# Side-chain recognition between a minibinder and a TonB family domain protein

The target was a TonB family domain protein from Capnocytophaga.

Target sequence: MKTKILILFTFLFAGYSYAQIVSCDFNAKGVQEEEFPIPFYVVEEKPKFMACEDVSKEKEAECFKEQLNKHVIRYFYYPKEAIDKGIEGRININFQINTNGSVTVIGVRGTDKLLETVAKEIIEKLPTFIPGKQGGKPVPVTFSYPINFKLTYKN

Starting minibinder: SIRERLQEALREVREAMRPVSDREGRGQTADFPGLGFILRFDDDDPDNPVITDEERPPDPDRPSEEELEDLADLFLALYRIEQRLEALLRQ

This is the structural model for those sequences.
């Protein structure tokens, strides 16, 4: 009797977790239909980090920038080989936030392959987004993000 | 053929909508300005660098806010044309 009750409670929690998953997937309507990607500065409804879901429209871009900077700081590393060789540079990463909120790196361009690899890895660790929309329909959104790898020393 | 001309127009419209590199192919895409950081090392503690942020982009080719608004309007006009061309070619 008690074992059956525990199984029922487990199914109830699994159902609750499934409902949350389904809610997140609901934002990915229209994933089967490919749209031409739209730049972030153009798109009518910008993609958002979950942490930015409730901010006003005027603050969406600032919230996105802040969350992206926090993500980069969290996962940023300077390869020891690059430090030892004094390798620096600006790495421009172009990535797409898909209609299901997943991220695809479209291109990485910079001064050194070692730094490009780091920058690509940082972006590939981004969480699932709330997708952007155009005319109420989810669309792919492109975003360009510079990461400056610069070595300075306290004087 | 008419179909071939519409396919060419679609390719041209899509190319016009893509971000343009700076001259000589070292371009950037027009997105948020001022995203960047600098890693600073203390010679006495090199294993614990400090991240300092740099908000201004160093790119002189980045459009102004007014130019970005004009580019967004132009992009949306081209986007509507692209959608109509796709619809015609799907028939």
């Amino acid at each position: 009797m008690k074992t059956k009750i525990l199984i029922l409670f487990t199914f109830l929690f699994a159902g609750y977790s499934y409902a949350q998953i389904v809610s997140c997937d609901f934002n990915a309507k229209g994933v089967q239909e490919e749209e031409f990607p739209i730049p972030f500065y153009v798109v009518e409804e910008k993609p958002k980090f979950m942490a930015c879901e409730d901010v006003s429209k005027e603050k969406e871009a600032e919230c996105f920038k802040e969350q992206l900077n926090k993500h980069v700081i969290r996962y940023f590393y300077y390869p020891k080989e690059a430090i030892d060789k004094g390798i620096e540079g600006r790495i421009n990463i172009n990535f797409q936030i898909n209609t299901n909120g997943s991220v695809t790196v479209i291109g990485v361009r910079g001064t050194d392959k070692l730094l490009e690899t780091v920058a690509k890895e940082i972006i590939e660790k981004l969480p699932t987004f709330i997708p952007g929309k155009q005319g109420g329909k989810p669309v792919p959104v492109t975003f360009s993000y510079p990461i400056n790898f610069k070595l300075t020393y306290k004087n | 053929s008419i179909r071939e001309r519409l396919q060419e127009a679609l390719r041209e419209v899509r190319e016009a909508m893509r971000p343009v590199s700076d001259r000589e192919g070292r371009g950037q895409t027009a997105d948020f300005p001022g995203l960047g950081f600098i890693l600073r090392f203390d010679d006495d503690d090199p294993d614990n660098p400090v991240i300092t942020d740099e908000e201004r982009p160093p790119d002189p080719d980045r459009p102004s806010e007014e130019e970005l608004e004009d580019l967004a309007d132009l992009f949306l006009a081209l986007y509507r044309i692209e959608q109509r061309l796709e619809a015609l070619l799907r028939q």

All structures and effects described here were predicted by a model, and no binding was measured.

## The helices and the first strand

Round 1 introduced M17E/G27Y/G34W, which was predicted to weaken binding relative to the template, the best design so far and here the starting sequence. Binder M17 had rested against target F36, while neither glycine had a steady partner. The variant could not be placed reliably, so a charge beside F36 and bulk replacing the glycines were only possible causes.

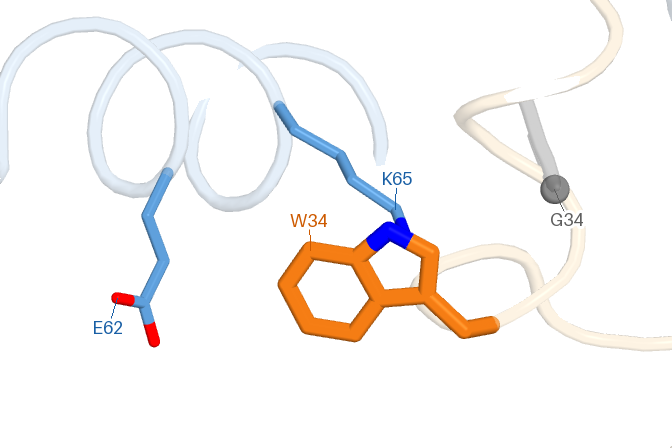
G34W overlaid on the earlier pose near target E62 and K65, with the old residue gray, the new one orange and target residues blue. Only one of the repeated predictions is pictured each time, with dashes for its possible hydrogen bonds; the text goes by what most predictions agree on, which may be fewer bonds.

In round 2, L35Q/F75L made the design far less likely to bind, by the model. Binder L35 had touched target N69, and binder F75 had covered the target's hydrophobic F36, I38, P39 and V42. No dependable pose emerged; either edit may have removed needed nonpolar surface.

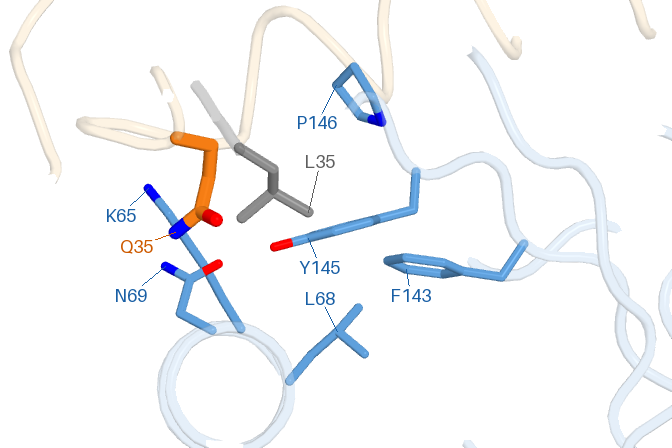
L35Q overlaid on the earlier pose, with target K65, N69, Y145 and P146.

D31W/L35M/Q83H, in round 3, was expected to hurt greatly. In the template, these positions had met target F143, N69 and E35 respectively, the last through a hydrogen bond. The variant's placement was too uncertain to show which disturbance mattered.

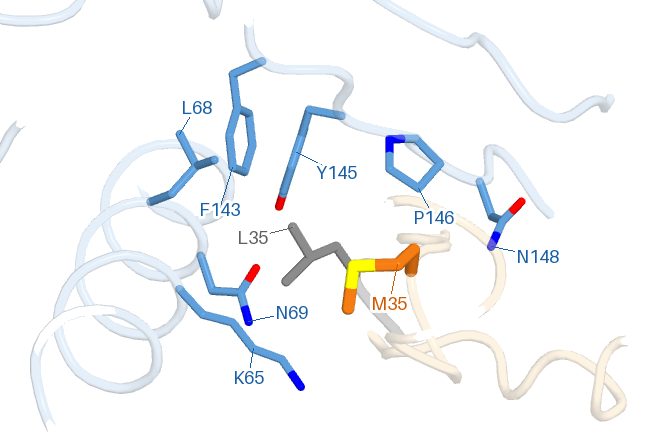
L35M overlaid on the earlier pose, with target N69, F143, Y145 and P146.

Round 4 brought A30G/G36S, which was predicted to strengthen binding greatly and became the template. Binder G36 had only grazed target N148, whereas serine lay against it and formed a hydrogen bond. A30G gave up a marginal contact with target Y41. The pose shifted: binder T29 reached Y41, and binder L35 gained contact with target V72 and a backbone hydrogen bond to P146. Serine plausibly helped seat the strand, although neither edit was tested alone.

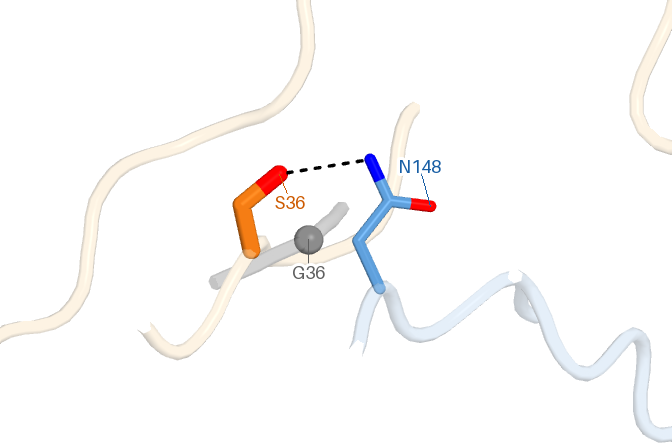
G36S beside target N148, with the old binder overlaid on the new pose.

With R56V/F75R, round 5 was predicted to diminish binding sharply. Binder R56 had hydrogen-bonded to target N148 and lain against P146 and the like-charged R90; valine kept little of this. Arginine at binder position 75 only brushed target F36, and in the shifted pose binder R14 and M17 lost F36 too. Putting a charge on the hydrophobic patch seemed the likelier cause.

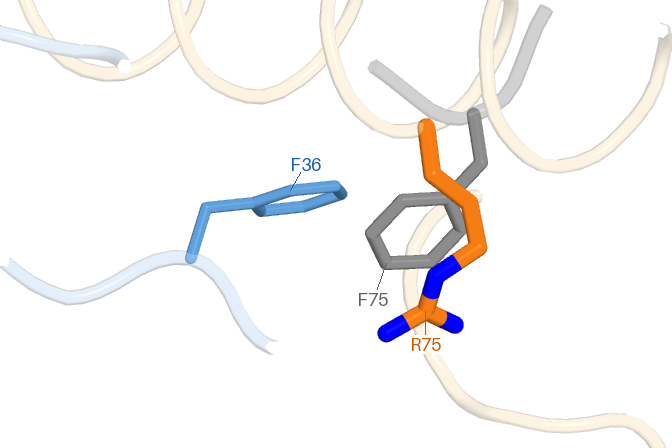
F75R beside target F36, with the old binder overlaid on the new pose.

## The strand's side chains and the flanking loops

The round 6 variant, G25N/F37E/L71M, was less likely to bind, by the model. Binder F37 had nestled among target V72, I73, F76 and I147. Glutamate, probably ill suited to such nonpolar surroundings, lost I73, I147 and a backbone hydrogen bond with target K150. As the pose moved, G25N traded a hydrogen bond to target S144 for one to T142, and L71M lost a faint contact with target Y41.

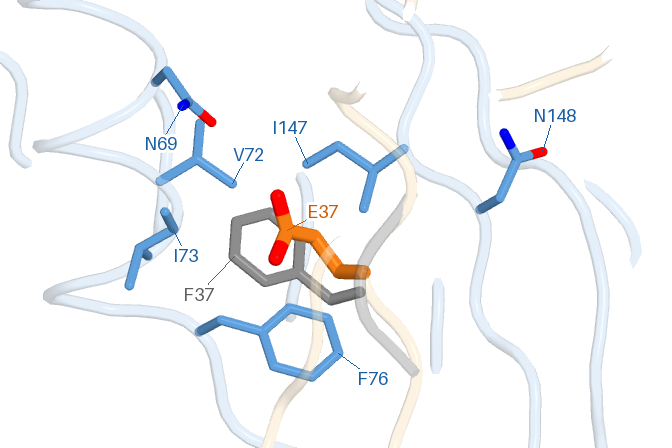
F37E among target V72, I73, F76 and I147, with the old binder overlaid on the new pose.

Round 7 tested P33I/R56Q, and the pair was expected to hurt. Binder Q56 avoided the like-charge approach to target R90, but exchanged the hydrogen bond with target N148 for one to the backbone of P146. Binder position 33 stayed peripheral. The pose shifted and binder F75 lost target V42, so the rearrangement may have outweighed any electrostatic relief.

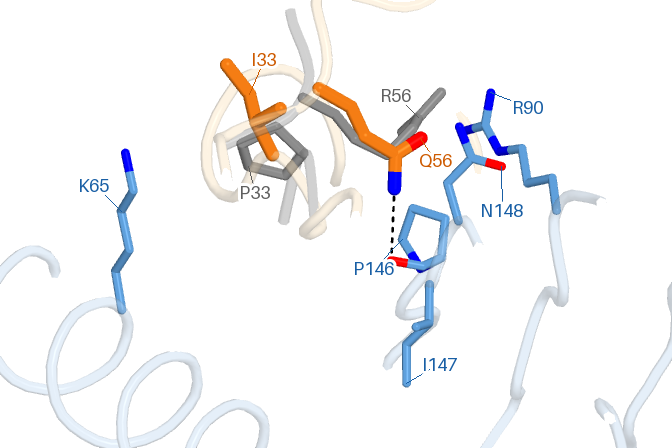
R56Q and P33I, with target K65, R90, P146 and N148.

F37Y/R56E/L76I was predicted to weaken binding in round 8. Locally, the contacts looked attractive: binder Y37 added hydrogen bonds to target N69 and Y145, binder E56 formed a salt bridge with target R90, and binder I76 retained target V42. However, binder L35 lost target V72 and I73 and its backbone bond with P146. The new polar contacts may have come at the expense of the strand's fit.

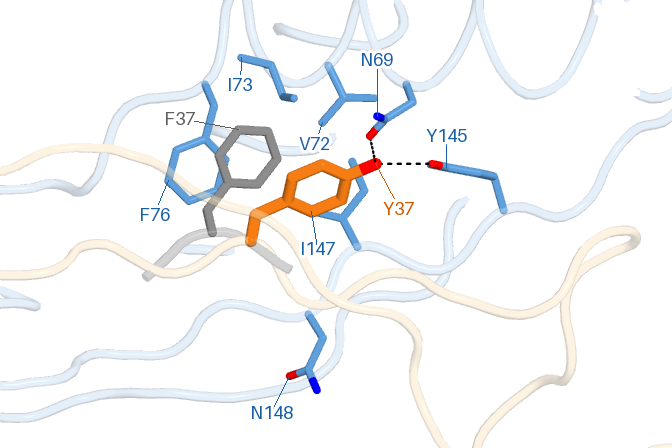
F37Y among target N69, V72, I73, F76, Y145 and I147.

## The target's acidic loop and the Y41 patch

In round 9, E24K/E86R left predicted binding about the same and was not kept. Binder E86 had lacked a steady partner, while arginine made a salt bridge with target E35 and hydrogen bonds to the backbone of target E33 and E34. E24K meanwhile lost contact with target P39. Gain and loss may have cancelled, or both may have mattered little.

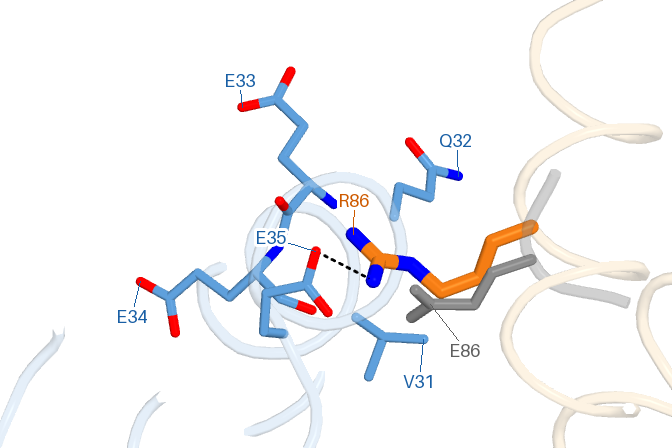
E86R beside target E33, E34 and E35.

Round 10 combined I51L/E82D/E86M, which was expected to help and was carried forward. Binder L51 kept contact with target F76, binder D82 largely withdrew from target F36, and binder M86 skimmed target Q32, E34 and E35. Elsewhere, binder R14 gained a hydrogen bond to the backbone of target E34. Removing a negative charge near this acidic loop was a plausible benefit, though the edits were not separated.

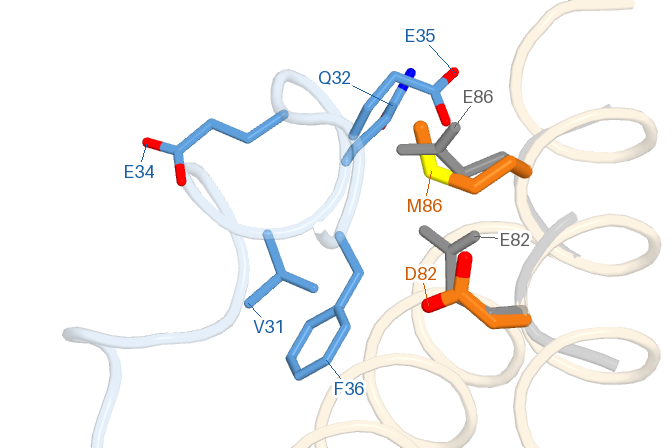
E86M and E82D near target Q32, E34, E35 and F36, with the old binder overlaid on the new pose.

E24I/R56G, in round 11, was predicted to boost binding and gave the next template. Binder E24 had touched target P39 and V42; isoleucine kept both and added Y41, matching a nonpolar side chain to a nonpolar surface. Binder G56 bonded to target N148 through its backbone and removed the positive charge near target R90. That arginine gained a hydrogen bond to the backbone of binder P57 but lost its salt bridge with binder D59. Either edit, or both, could have been responsible.

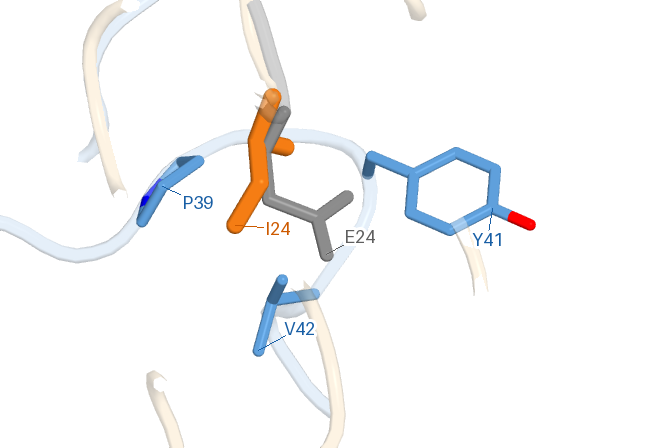
E24I with target P39, Y41 and V42.

After Q28E/E69A in round 12, the design was about as likely to bind, by the model, and the template stood. Binder position 28 moved from target F143 and S144 to F40 and Y41, hydrogen-bonding to their backbone. E69A removed a hydrogen bond to target Y41. One set of contacts apparently substituted for another.

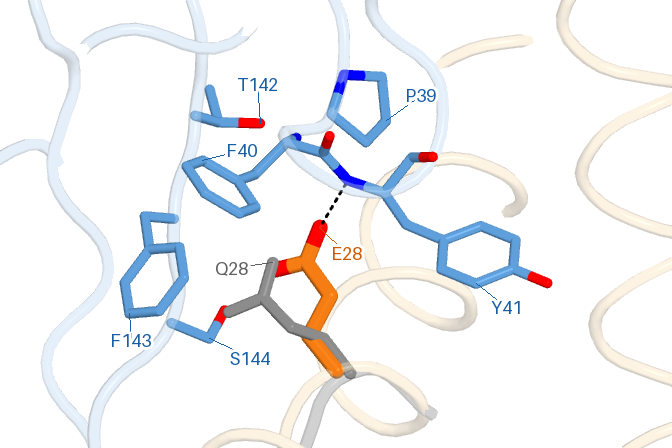
Q28E with target F40, Y41, F143 and S144.

Round 13 made L10N/L76K, which was expected neither to help nor to hurt and was set aside. Binder position 10 had no steady target contact in either form. Binder K76 lay against target V42 as leucine had, presumably using the hydrocarbon part of its side chain.

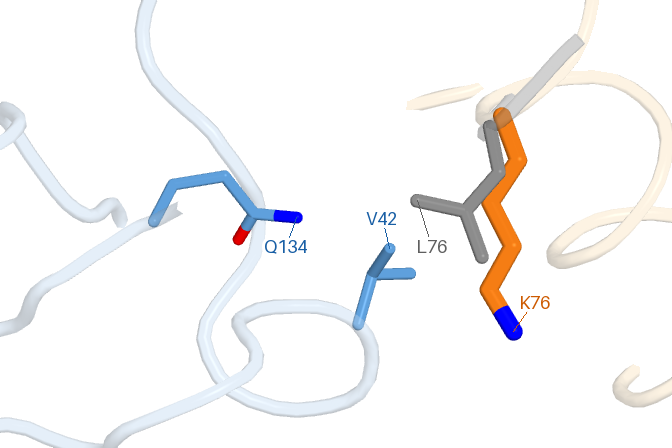
L76K with target V42 and Q134.

## Along the target's helix and pairing strand

Predicted binding was essentially unchanged by D22S/E55F in round 14, so the template stayed. D22S lost a glancing contact with target N94. E55F gave up a salt bridge with target K65 and scarcely reached N69. The backbone of binder D31 picked up a hydrogen bond to K65, perhaps compensating.

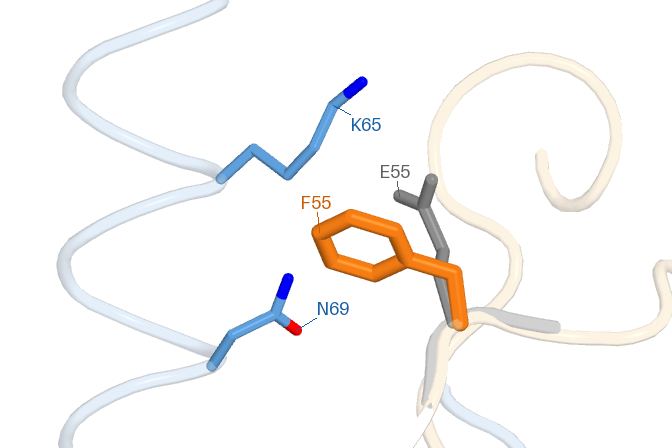
E55F with target K65 and N69.

Round 15 applied R3Y/P33E/F37Y, a combination predicted to diminish binding. Binder positions 3 and 33 had little or no target contact before or after. Binder Y37 again hydrogen-bonded to target N69 and Y145, and binder L35 again lost target V72, I73 and the backbone bond with P146. This repeat of round 8, with different companion edits, suggested that the added hydroxyl unsettled the neighbouring strand residue.

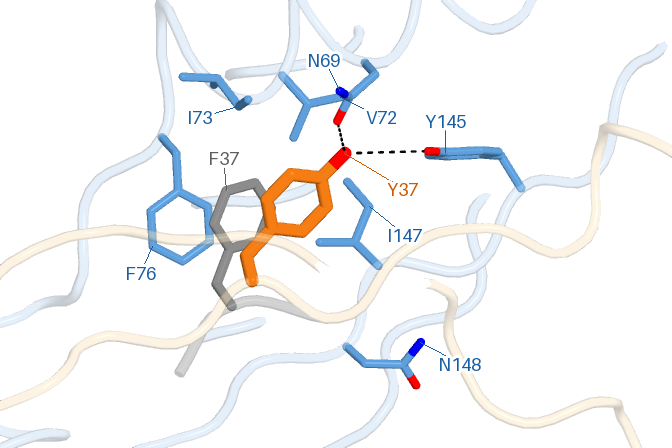
F37Y with target N69, V72, I73, Y145 and N148.

M17Y/F32Y/F37V was expected to hurt in round 16. Binder Y17 still met target F36, and binder Y32 kept target F40, F64, K65 and F143 but lost A61. Binder V37 preserved the backbone pairing and its contact with target F76, yet no longer reached V72, I73 or I147. Valine was probably too small for the site, although the other edits may have contributed.

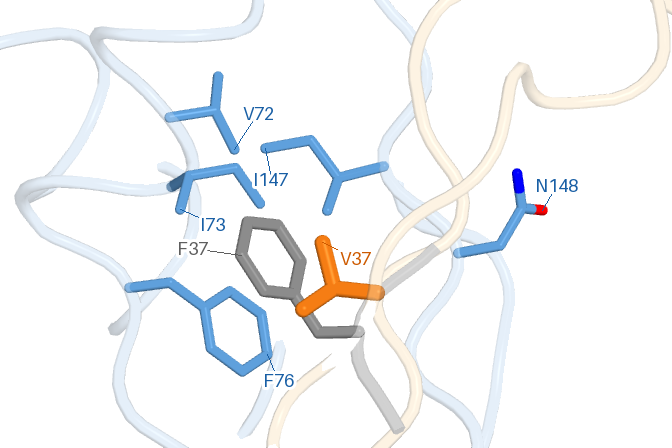
F37V among target V72, I73, F76 and I147.

In round 17, G25H/Q83N/M86N had no clear effect on predicted binding and was not retained. Where binder G25 had only grazed target S144, histidine lay against P39, T142, F143 and S144 and hydrogen-bonded to T142. Q83N lost the hydrogen bond to target E35, M86N lost target E33, and the binder's own R90 lost its salt bridge with E35. Gains on one helix may have offset losses on the other.

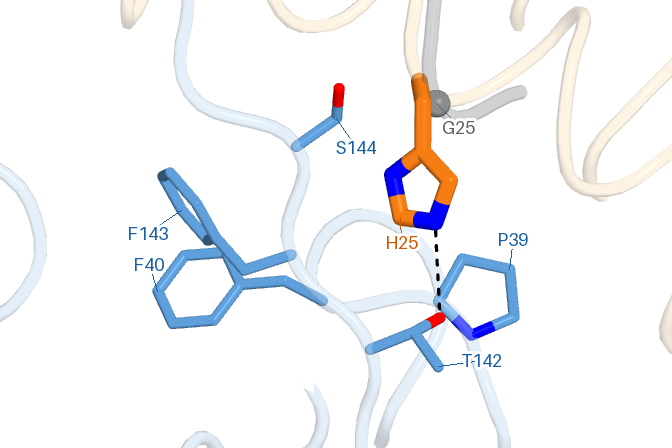
G25H with target P39, T142, F143 and S144.

The round 18 edits, S36I/D43E/L51I, were predicted neither to strengthen nor to weaken binding and were not adopted. Binder I36 leaned on target N148 without serine's hydrogen bond, suggesting that close contact could serve in its place. Binder I51 kept target F76, and binder E43 remained at the fringe, near target K154.

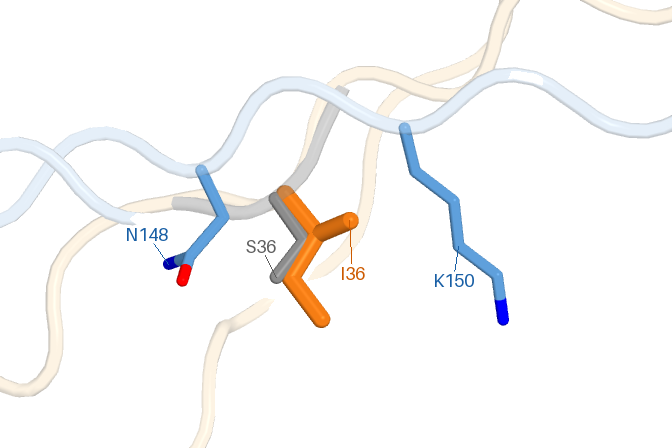
S36I with target N148 and K150.

## The interface as a whole

The best design of the series was the template from round 11. It carried E24I/A30G/G36S/I51L/R56G/E82D/E86M and was far more likely to bind than the starting sequence, by the model.

Its sequence: SIRERLQEALREVREAMRPVSDRIGRGQTGDFPGLSFILRFDDDDPDNPVLTDEEGPPDPDRPSEEELEDLADLFLALYRIDQRLMALLRQ

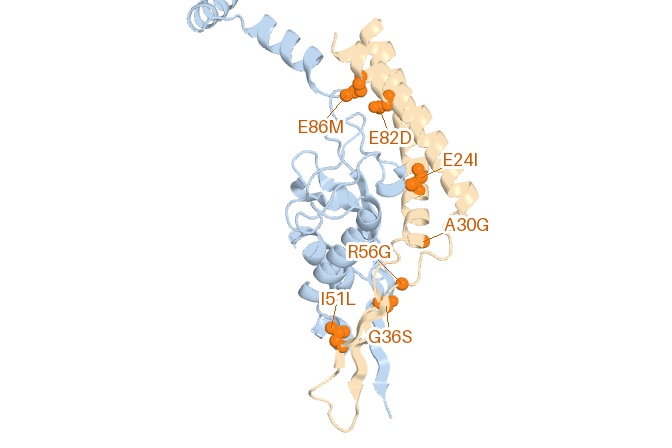
The whole final complex, with the target pale blue, the binder pale orange and side chains that differ from the start as orange spheres.

The predictions favored a binder strand, from L35 to F41, that paired its backbone with target residues P146 to K154 and laid hydrophobic side chains on the adjoining surface. They favored leucine at binder position 35 and phenylalanine at 37, against target V72, I73 and, for the ring, F76 and I147. Binder L39 and F41 continued this surface but were never varied. At position 36, serine or isoleucine could engage target N148.

The other apparent anchor was the target's hydrophobic stretch from F36 to V42, covered by binder F75 with support from M17 and I24, while binder F32 reached target F40, F64 and F143. The preferred design also had neutral M86 beside the target's acidic loop and G56 near target R90, although each arrived with other edits.

The predictions disfavored every variant that replaced binder L35 or F75, or put a charged, smaller or hydroxyl-bearing side chain at 37, with the caveat that none of these edits was made alone. Added hydrogen bonds and salt bridges did not reliably improve predicted binding. The model favored keeping the hydrophobic contacts and strand pairing intact, and allowed more freedom in the polar contacts around them.